# Fitting a minibinder to an archaeal zinc ribbon protein

The surface this binder covers is a stretch of strands, loops and neighbouring helix, where aromatic and aliphatic side chains mingle with charged ones. It belongs to a zinc ribbon domain-containing protein from a Thermoprotei archaeon.

Target sequence: MSSLKPFKCPVCGAPLTPSQGQKFVKCDYCGSIIDVSTEKKREITWYYQPLGSENVQDKGVISLREALTLLEKLKISPQNPPNGIPEIIGFRDETGAFIEFTRYSQFLYDVRYEDVKNNEFLVGYDVPLFKAQQMLIDFLEGRELKWKNLLKPE

Starting binder, 92 residues: SLRKRILAIGLSLILAAAREVAARRRAGDPDDPAFRARINESRRILSEALAALHARFPDAESLPRFNALFDFIQSLRLPENRPGFRNRKDLR

The predicted pose of the binder on its target:
């Protein structure tokens, strides 16, 4: 067993073993094409805001698989949450841009995306889980955020 | 194939319902909060139906038609007061 740590697939969490200098690899488990360039390693941290709490709990680095699990486990907030604060889970990249989610129903999420450097303050409402997952995957993997066109200025 | 036909029927039914909601949206008073709530509730039901269809046909998310229907349903939204979704970091 090598002392080199394997690169984890950001979509499914499966181990990847890219060759030195390889920029893209296809994950044998989920079939995704993954950018494994050592020149641009994304590091995503997550944060959590409990229902009714003004205290945002900053957490550590997270993998895509863990992030998708947290999204699915996000609890449903009441329509009139305590202090006007729903339960929120969010994800921040190295530039300070973030995507965060709230959930007011079993199947639908609200989404906020913010990137101050590019003056982007976008929201989406009643987004089904599979679409929220697509948004999260794209953000965490540093893909083109095509879904921005579906969101509206705050 | 039968699978493709079932998916196409599901998308057509949801689209037909979405077009009916769009017509009701155009016909009503967008300044009436009760009307806005009814339209948005109809949107949520359509979004849930699309999610249920995706659960049965996960590969549908790669189809332009599927994504266009999602976009159309999202476009029907009317403003409503929904507490709590804010930038808590800035807190105003």
């Amino acid at each position: 067993m090598s002392s080199l740590k394997p690169f984890k697939c950001p979509v499914c969490g499966a181990p990847l073993t890219p060759s030195q200098g390889q920029k893209f690899v296809k994950c044998d488990y989920c079939g995704s094409i993954i950018d494994v360039s050592t020149e641009k390693k994304r590091e995503i941290t997550w944060y959590y805001q409990p229902l009714g709490s003004e205290n945002v709990q900053d957490k550590g680095v997270i993998s895509l698989r863990e992030a998708l699990t947290l999204l699915e486990k996000l609890k449903i907030s009441p329509q009139n949450p305590p202090n006007g604060i729903p339960e929120i889970i969010g994800f921040r990249d190295e530039t300070g841009a973030f995507i965060e989610f709230t959930r007011y129903s079993q199947f639908l999420y609200d989404v906020r995306y913010e990137d101050v450097k590019n003056n982007e303050f976008l929201v989406g409402y009643d987004v089904p889980l599979f679409k929220a997952q697509q948004m999260l995957i794209d953000f965490l993997e540093g893909r083109e955020l095509k879904w921005k066109n579906l969101l509206k200025p705050e | 194939s039968l699978r493709k036909r079932i998916l196409a029927i599901g998308l057509s039914l949801i689209l037909a319902a979405a077009r009916e909601v769009a017509a009701r949206r155009r016909a009503g008073d967008p300044d009436d909060p009760a009307f806005r709530a009814r339209i948005n509730e109809s949107r949520r039901i359509l979004s849930e139906a699309l999610a249920a269809l995706h659960a049965r046909f996960p590969d549908a998310e790669s189809l332009p038609r599927f994504n266009a229907l999602f976009d159309f349903i999202q476009s029907l939204r009317l403003p409503e007061n929904r507490p709590g979704f804010r930038n808590r970091k800035d807190l105003r």

All structures and binding effects here are computed predictions, with no experimental measurements behind them. Each mutant is compared with the baseline, the best design up to that point.

## Helix 2 and the surface around target P128

Q: Binder A51 grazes target P128 and F130, while A55, also in helix 2, has no lasting contact. Is A51G/A55D predicted to bind less well than the starting design?

A: No, it is predicted to bind far better, and it becomes the baseline. G51 still grazes the same pair and D55 finds no steady partner. Binder S47 gains a hydrogen bond to the target's D126 backbone, while binder F85 loses one to R112. Removing a methyl group may let the helix settle more comfortably, but the two swaps cannot be credited separately.

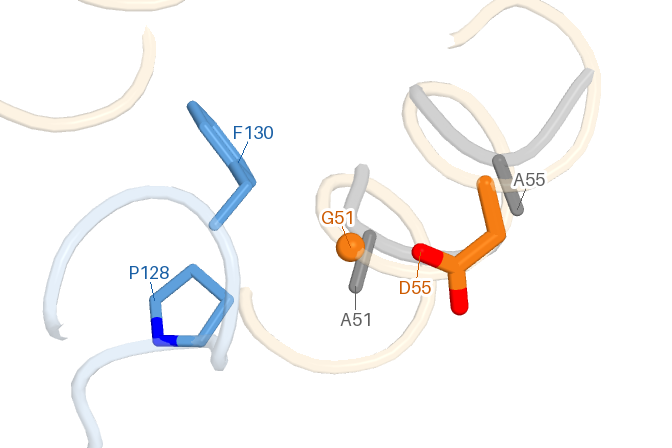
A51G/A55D near target P128 and F130, with old side chains gray, new ones orange and target residues blue. Each close-up shows one of several predicted models, with close polar atoms joined by dashes; the discussion ignores those that don't recur across predictions.

Q: Binder S47 rests on target L108 and hydrogen-bonds to the D126 backbone. What is the expected affinity change for S47V?

A: None to speak of, so serine stays. Valine gives up the hydrogen bond but rests on both L108 and P128, so added nonpolar contact may offset the loss.

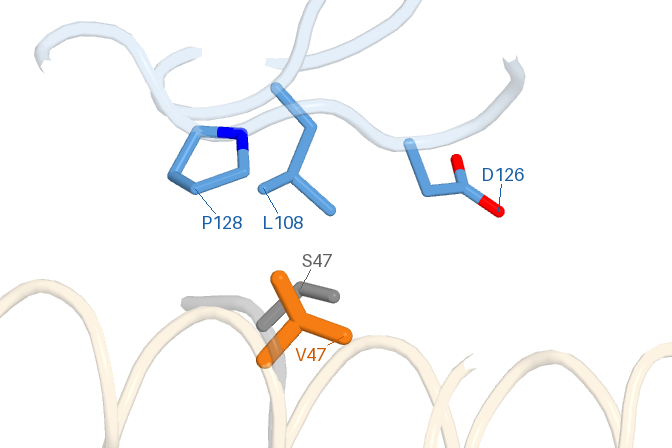
S47V with target L108, D126 and P128.

## The tail loop and helix 2

Q: In the binder's tail, R86 brushes target E154 and L91 has no settled contact. True or false: R86E/L91R and the baseline are predicted to bind about equally?

A: True, and the baseline stands. E86 has no steady partner. R91 lies against target Y47, F98 and E100, forms a salt bridge with E100, and hydrogen-bonds to Q49 and target R92. Burying charged groups costs them their water, which may cancel the benefit.

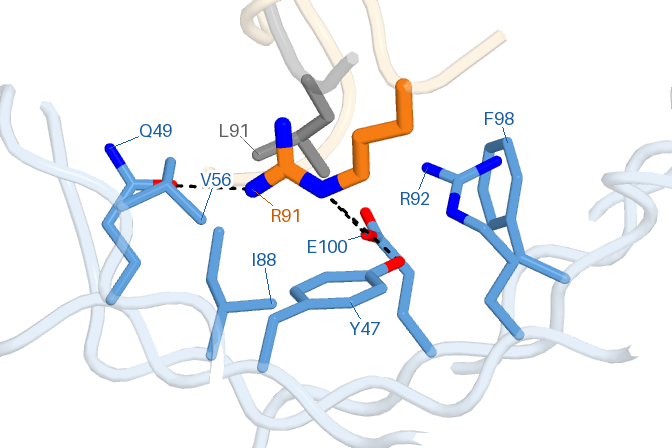
L91R among target residues including Y47, Q49, F98 and E100.

Q: Binder E48 lies against target F107 and L108, and binder R92 skims target V56 and R92. In the model, does E48D/R92F help, hurt or stay neutral?

A: It is neutral and is set aside. The shorter D48 reaches only F107, F92 holds no contact, and binder R82 picks up target Y125. These small changes may roughly balance.

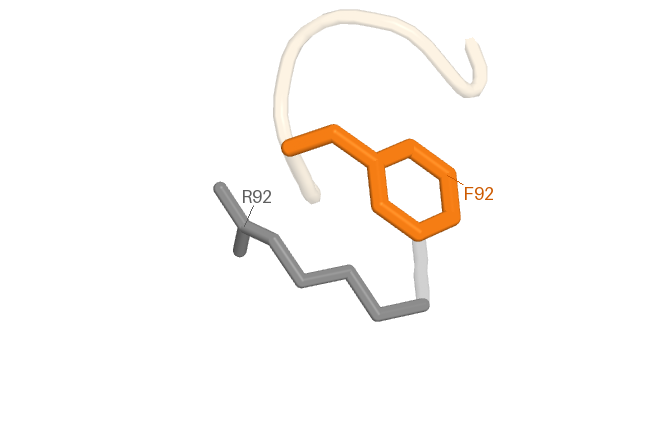
R92F, with the old binder laid onto the new pose and no target residue close enough to draw.

## Helices 2 and 3

Q: Binder L63, in helix 3, makes no sustained contact with the target. Would adopting L63A improve predicted binding?

A: Yes, a clear improvement, and it joins the baseline. A63 has no steady contact either, but the binder shifts position. Its E48 now hydrogen-bonds to target S105 and the F107 backbone, A52 meets F107, and E80 no longer crowds the like-charged target D126. The benefit seems indirect, perhaps through how the helices seat themselves.

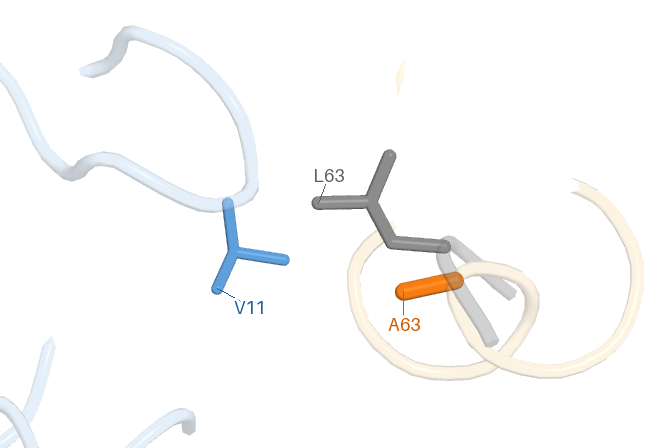
L63A near target V11, with the old binder laid onto the new pose.

Q: Binder G51 sits just within reach of target F107, P128 and F130. Is G51W predicted to bind less well than the baseline?

A: Yes, far less well, so glycine stays. Tryptophan presses on P128 and K131, but the binder moves, and its E48 and A52 lose their respective hydrogen bond and packing with F107. The bulky ring probably props the helix away.

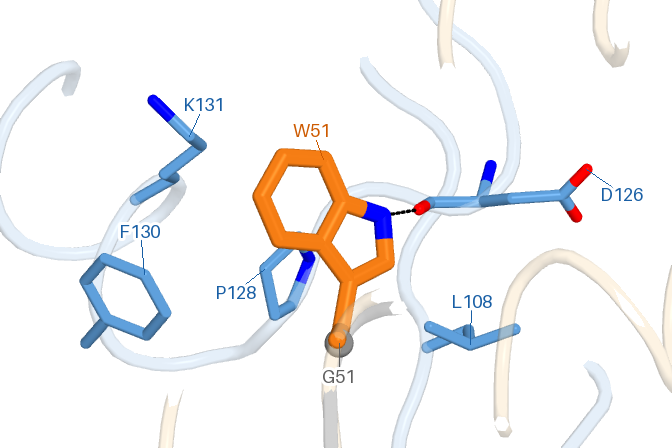
G51W with target L108, D126, P128, F130 and K131.

## The tail loop and the middle of helix 2

Q: Binder K89, in the tail, leans on target E54. What is the expected affinity change for K89R?

A: Essentially none, and lysine stays. Arginine keeps the charge but loses the contact, suggesting that this contact contributes little.

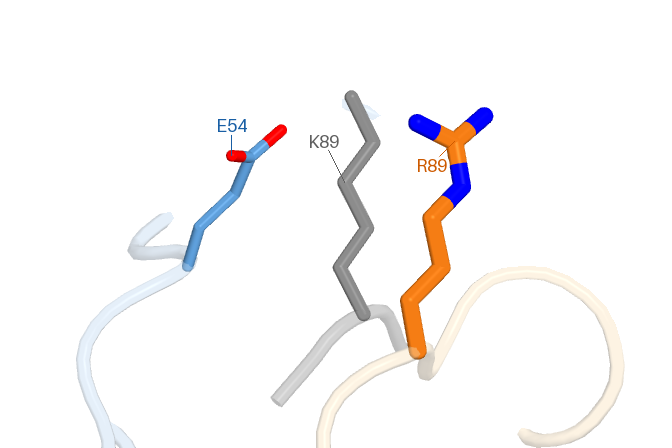
K89R and target E54.

Q: Binder N87 only brushes target G84 and I85. True or false: N87Q and the baseline are predicted to bind about equally?

A: True, so the baseline is unchanged. The longer amide finds no steady partner, and there was apparently little to lose.

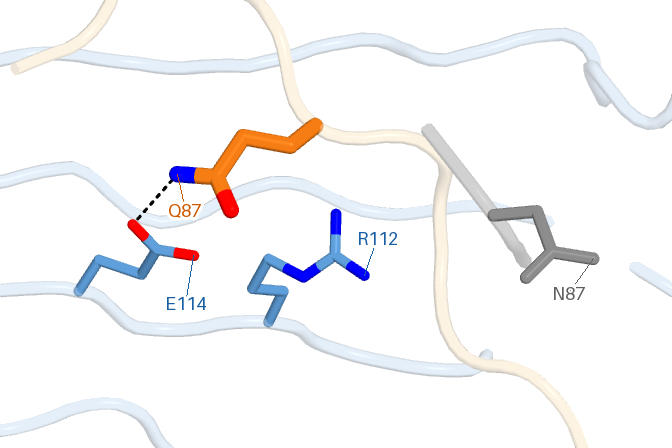
N87Q near target R112 and E114, with the old binder laid onto the new pose.

Q: Binder G51 lightly touches target F107, P128 and F130, as N87 does G84 and I85. In the model, does G51M/N87F help, hurt or stay neutral?

A: It hurts badly and is dropped. M51 packs against all three neighbours, while F87 has no lasting contact. Binder S47 loses its hydrogen bond to D126, and L50 leaves target F130. Given the tryptophan result, bulk at 51 is the likelier cause, though this pair does not isolate it.

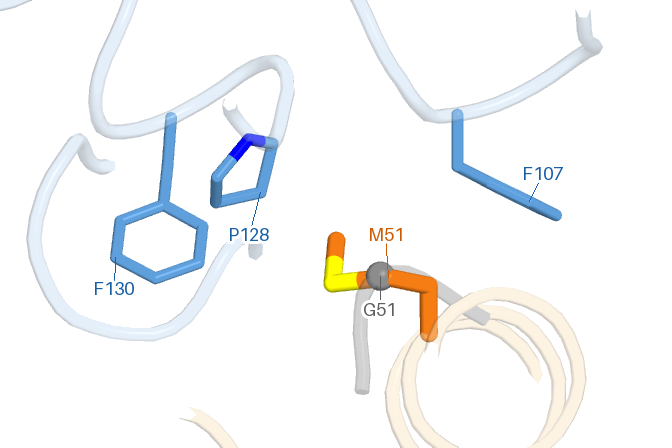
G51M with target F107, P128 and F130.

## Around target D126 and the tail

Q: Binder R43 forms a salt bridge with target D126, and S47 touches L108 and bonds to the D126 backbone. Would adopting R43V/S47D improve predicted binding?

A: No, it is a large setback and is discarded. V43 loses contact, and D47 puts a negative charge against D126. The binder shifts and its E48 loses both hydrogen bonds, although its R77 now pairs with D126. Charge repulsion, the lost R43 bridge, or both could be responsible.

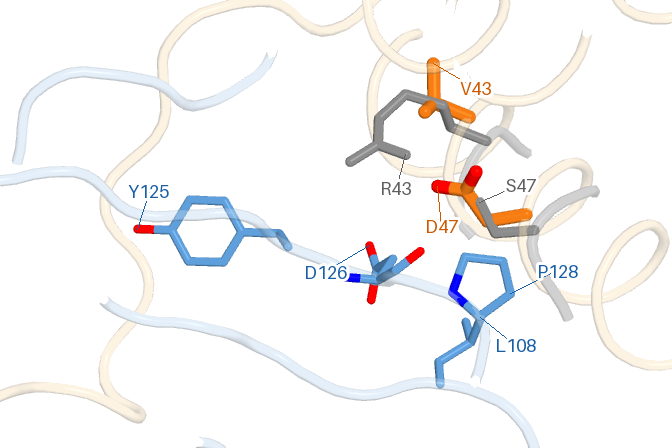
R43V/S47D with target L108, Y125, D126 and P128.

Q: Binder D90, in the tail, has no regular partner on the target. Is D90E predicted to bind less well than the baseline?

A: No, about as well, and aspartate stays. E90 is equally unattached. Binder Q74 gains a hydrogen bond to the D126 backbone and L91 meets target I85, without evident benefit.

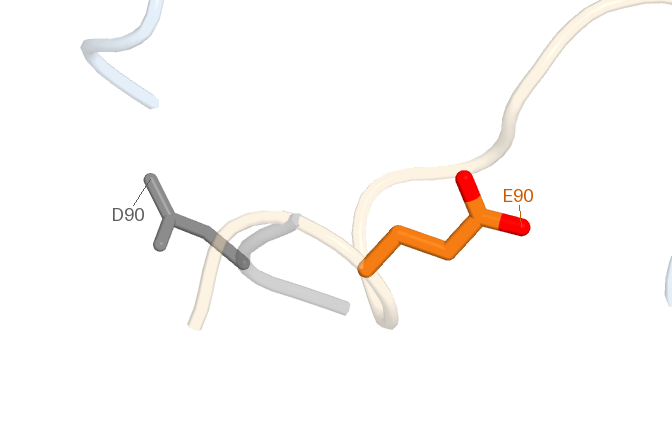
D90E, with the old binder laid onto the new pose and no target residue in drawing range.

Q: D90L replaces that same unpartnered acid with a nonpolar side chain. What is the expected affinity change?

A: Nothing appreciable, so it is not kept. Leucine makes no steady contact either, suggesting that this position faces solvent.

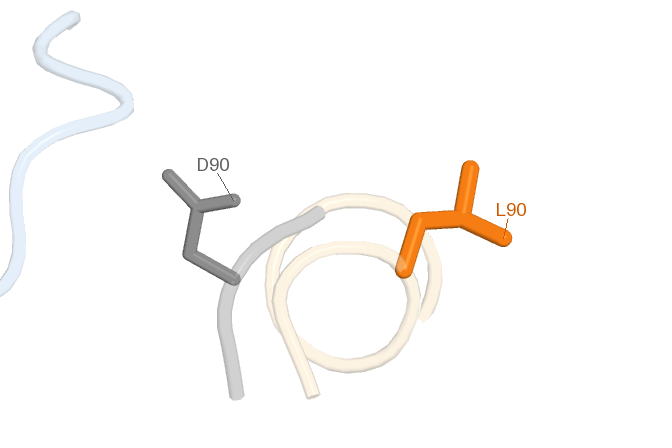
D90L, with the old binder laid onto the new pose and no target residue nearby to draw.

## Helix 3 and the surface around target L150

Q: Binder F70 nestles among target V127, P128, K131, M135 and L150, while R77, in the following loop, rests on Y125. True or false: F70H/R77K and the baseline are predicted to bind about equally?

A: False; the mutant is predicted to bind far worse and is dropped. K77 keeps Y125, but H70 retains only V127 and K131. A smaller, more polar ring probably fills this largely hydrophobic pocket poorly, though the lysine may contribute.

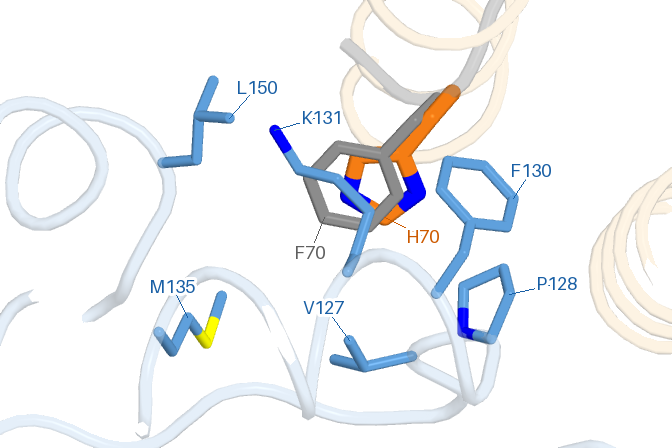
F70H among target V127, P128, F130, K131, M135 and L150.

Q: Binder D71, in helix 3, lies against target L150. In the model, does D71S help, hurt or stay neutral?

A: It hurts, so aspartate stays. Serine still touches L150, so the local contacts do not explain the decline. Farther away, binder E48 loses its hydrogen bonds to S105 and F107.

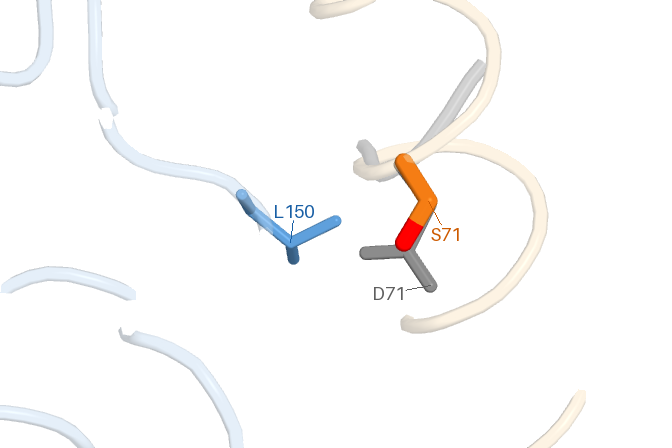
D71S beside target L150.

## The tail and the helix 2 face

Q: In the current baseline, binder L91 rests on target Y47 and V56. Would adopting L91F improve predicted binding?

A: No, it is a sideways move and is not kept. Phenylalanine leaves both partners and merely grazes R112, suggesting that this end of the tail is loosely held.

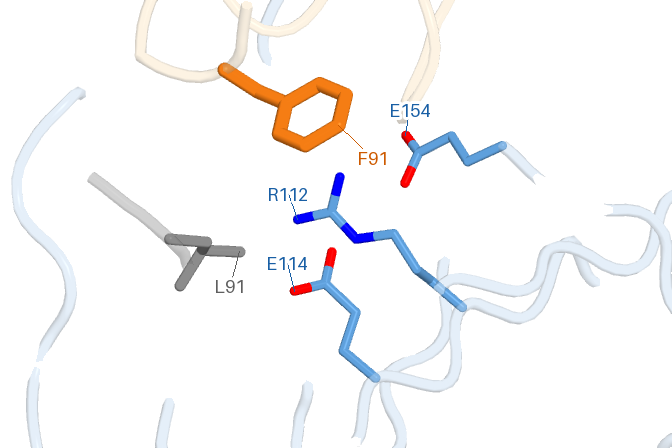
L91F near target R112, E114 and E154, with the old binder laid onto the new pose.

Q: Binder R43 pairs with the charge of target D126, and S47 contacts its backbone and L108. Is R43V/S47Q predicted to bind less well than the baseline?

A: No, about as well, and the baseline stands. V43 again loses contact, the binder shifts, and its R77 takes up a salt bridge with D126. Q47 lies against D126 and P128. This mutant differs from R43V/S47D only at 47, which points to aspartate there, probably through repulsion, as the cause of that earlier decline.

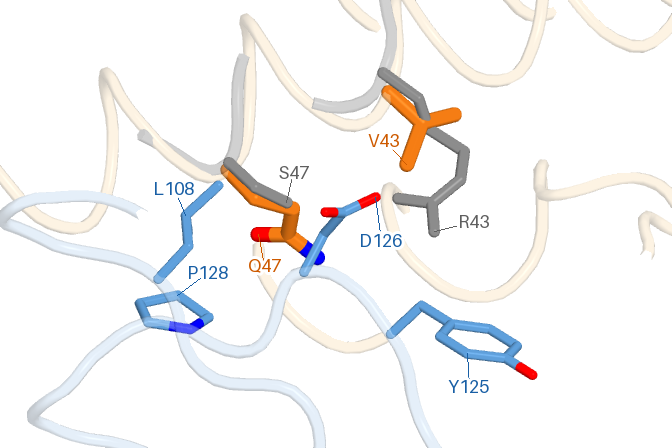
R43V/S47Q with target L108, Y125, D126 and P128.

## What this target wants

The best design is A51G/A55D/L63A. It is predicted to bind far better than the start, with a confidently modelled interface.

Final sequence: SLRKRILAIGLSLILAAAREVAARRRAGDPDDPAFRARINESRRILSEALGALHDRFPDAESAPRFNALFDFIQSLRLPENRPGFRNRKDLR

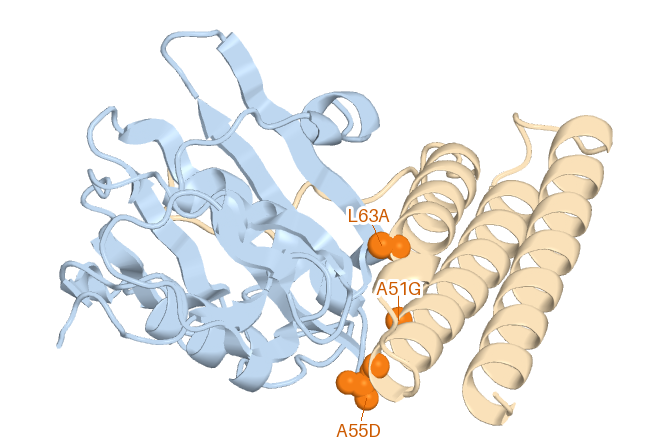
The whole final complex, with the target pale blue, the binder pale orange and side chains that differ from the start as orange spheres.

The predictions favor a helix 2 that lies close to target F107, P128 and F130, with glycine at binder position 51, alongside D55 and a small A63. They also favor keeping the hydrophobic F70 in the pocket lined by target V127, P128, M135 and L150, with D71 beside it.

Target D126 appears to suit a positive partner, whether binder R43 or R77, and an uncharged residue at 47, where serine, valine and glutamine are all tolerated. Binder E48 hydrogen-bonds to target S105 and F107 in the final model, although aspartate is tolerated on an earlier baseline.

Binder L50, H54 and F66 cover target F130, F85 lies across the strands, and R88 pairs with target E100, but none of these is tested by a swap. Swaps confined to the tail change little. What the predictions argue against is bulk at 51, an acid at 47 and, less certainly, a smaller polar ring at 70.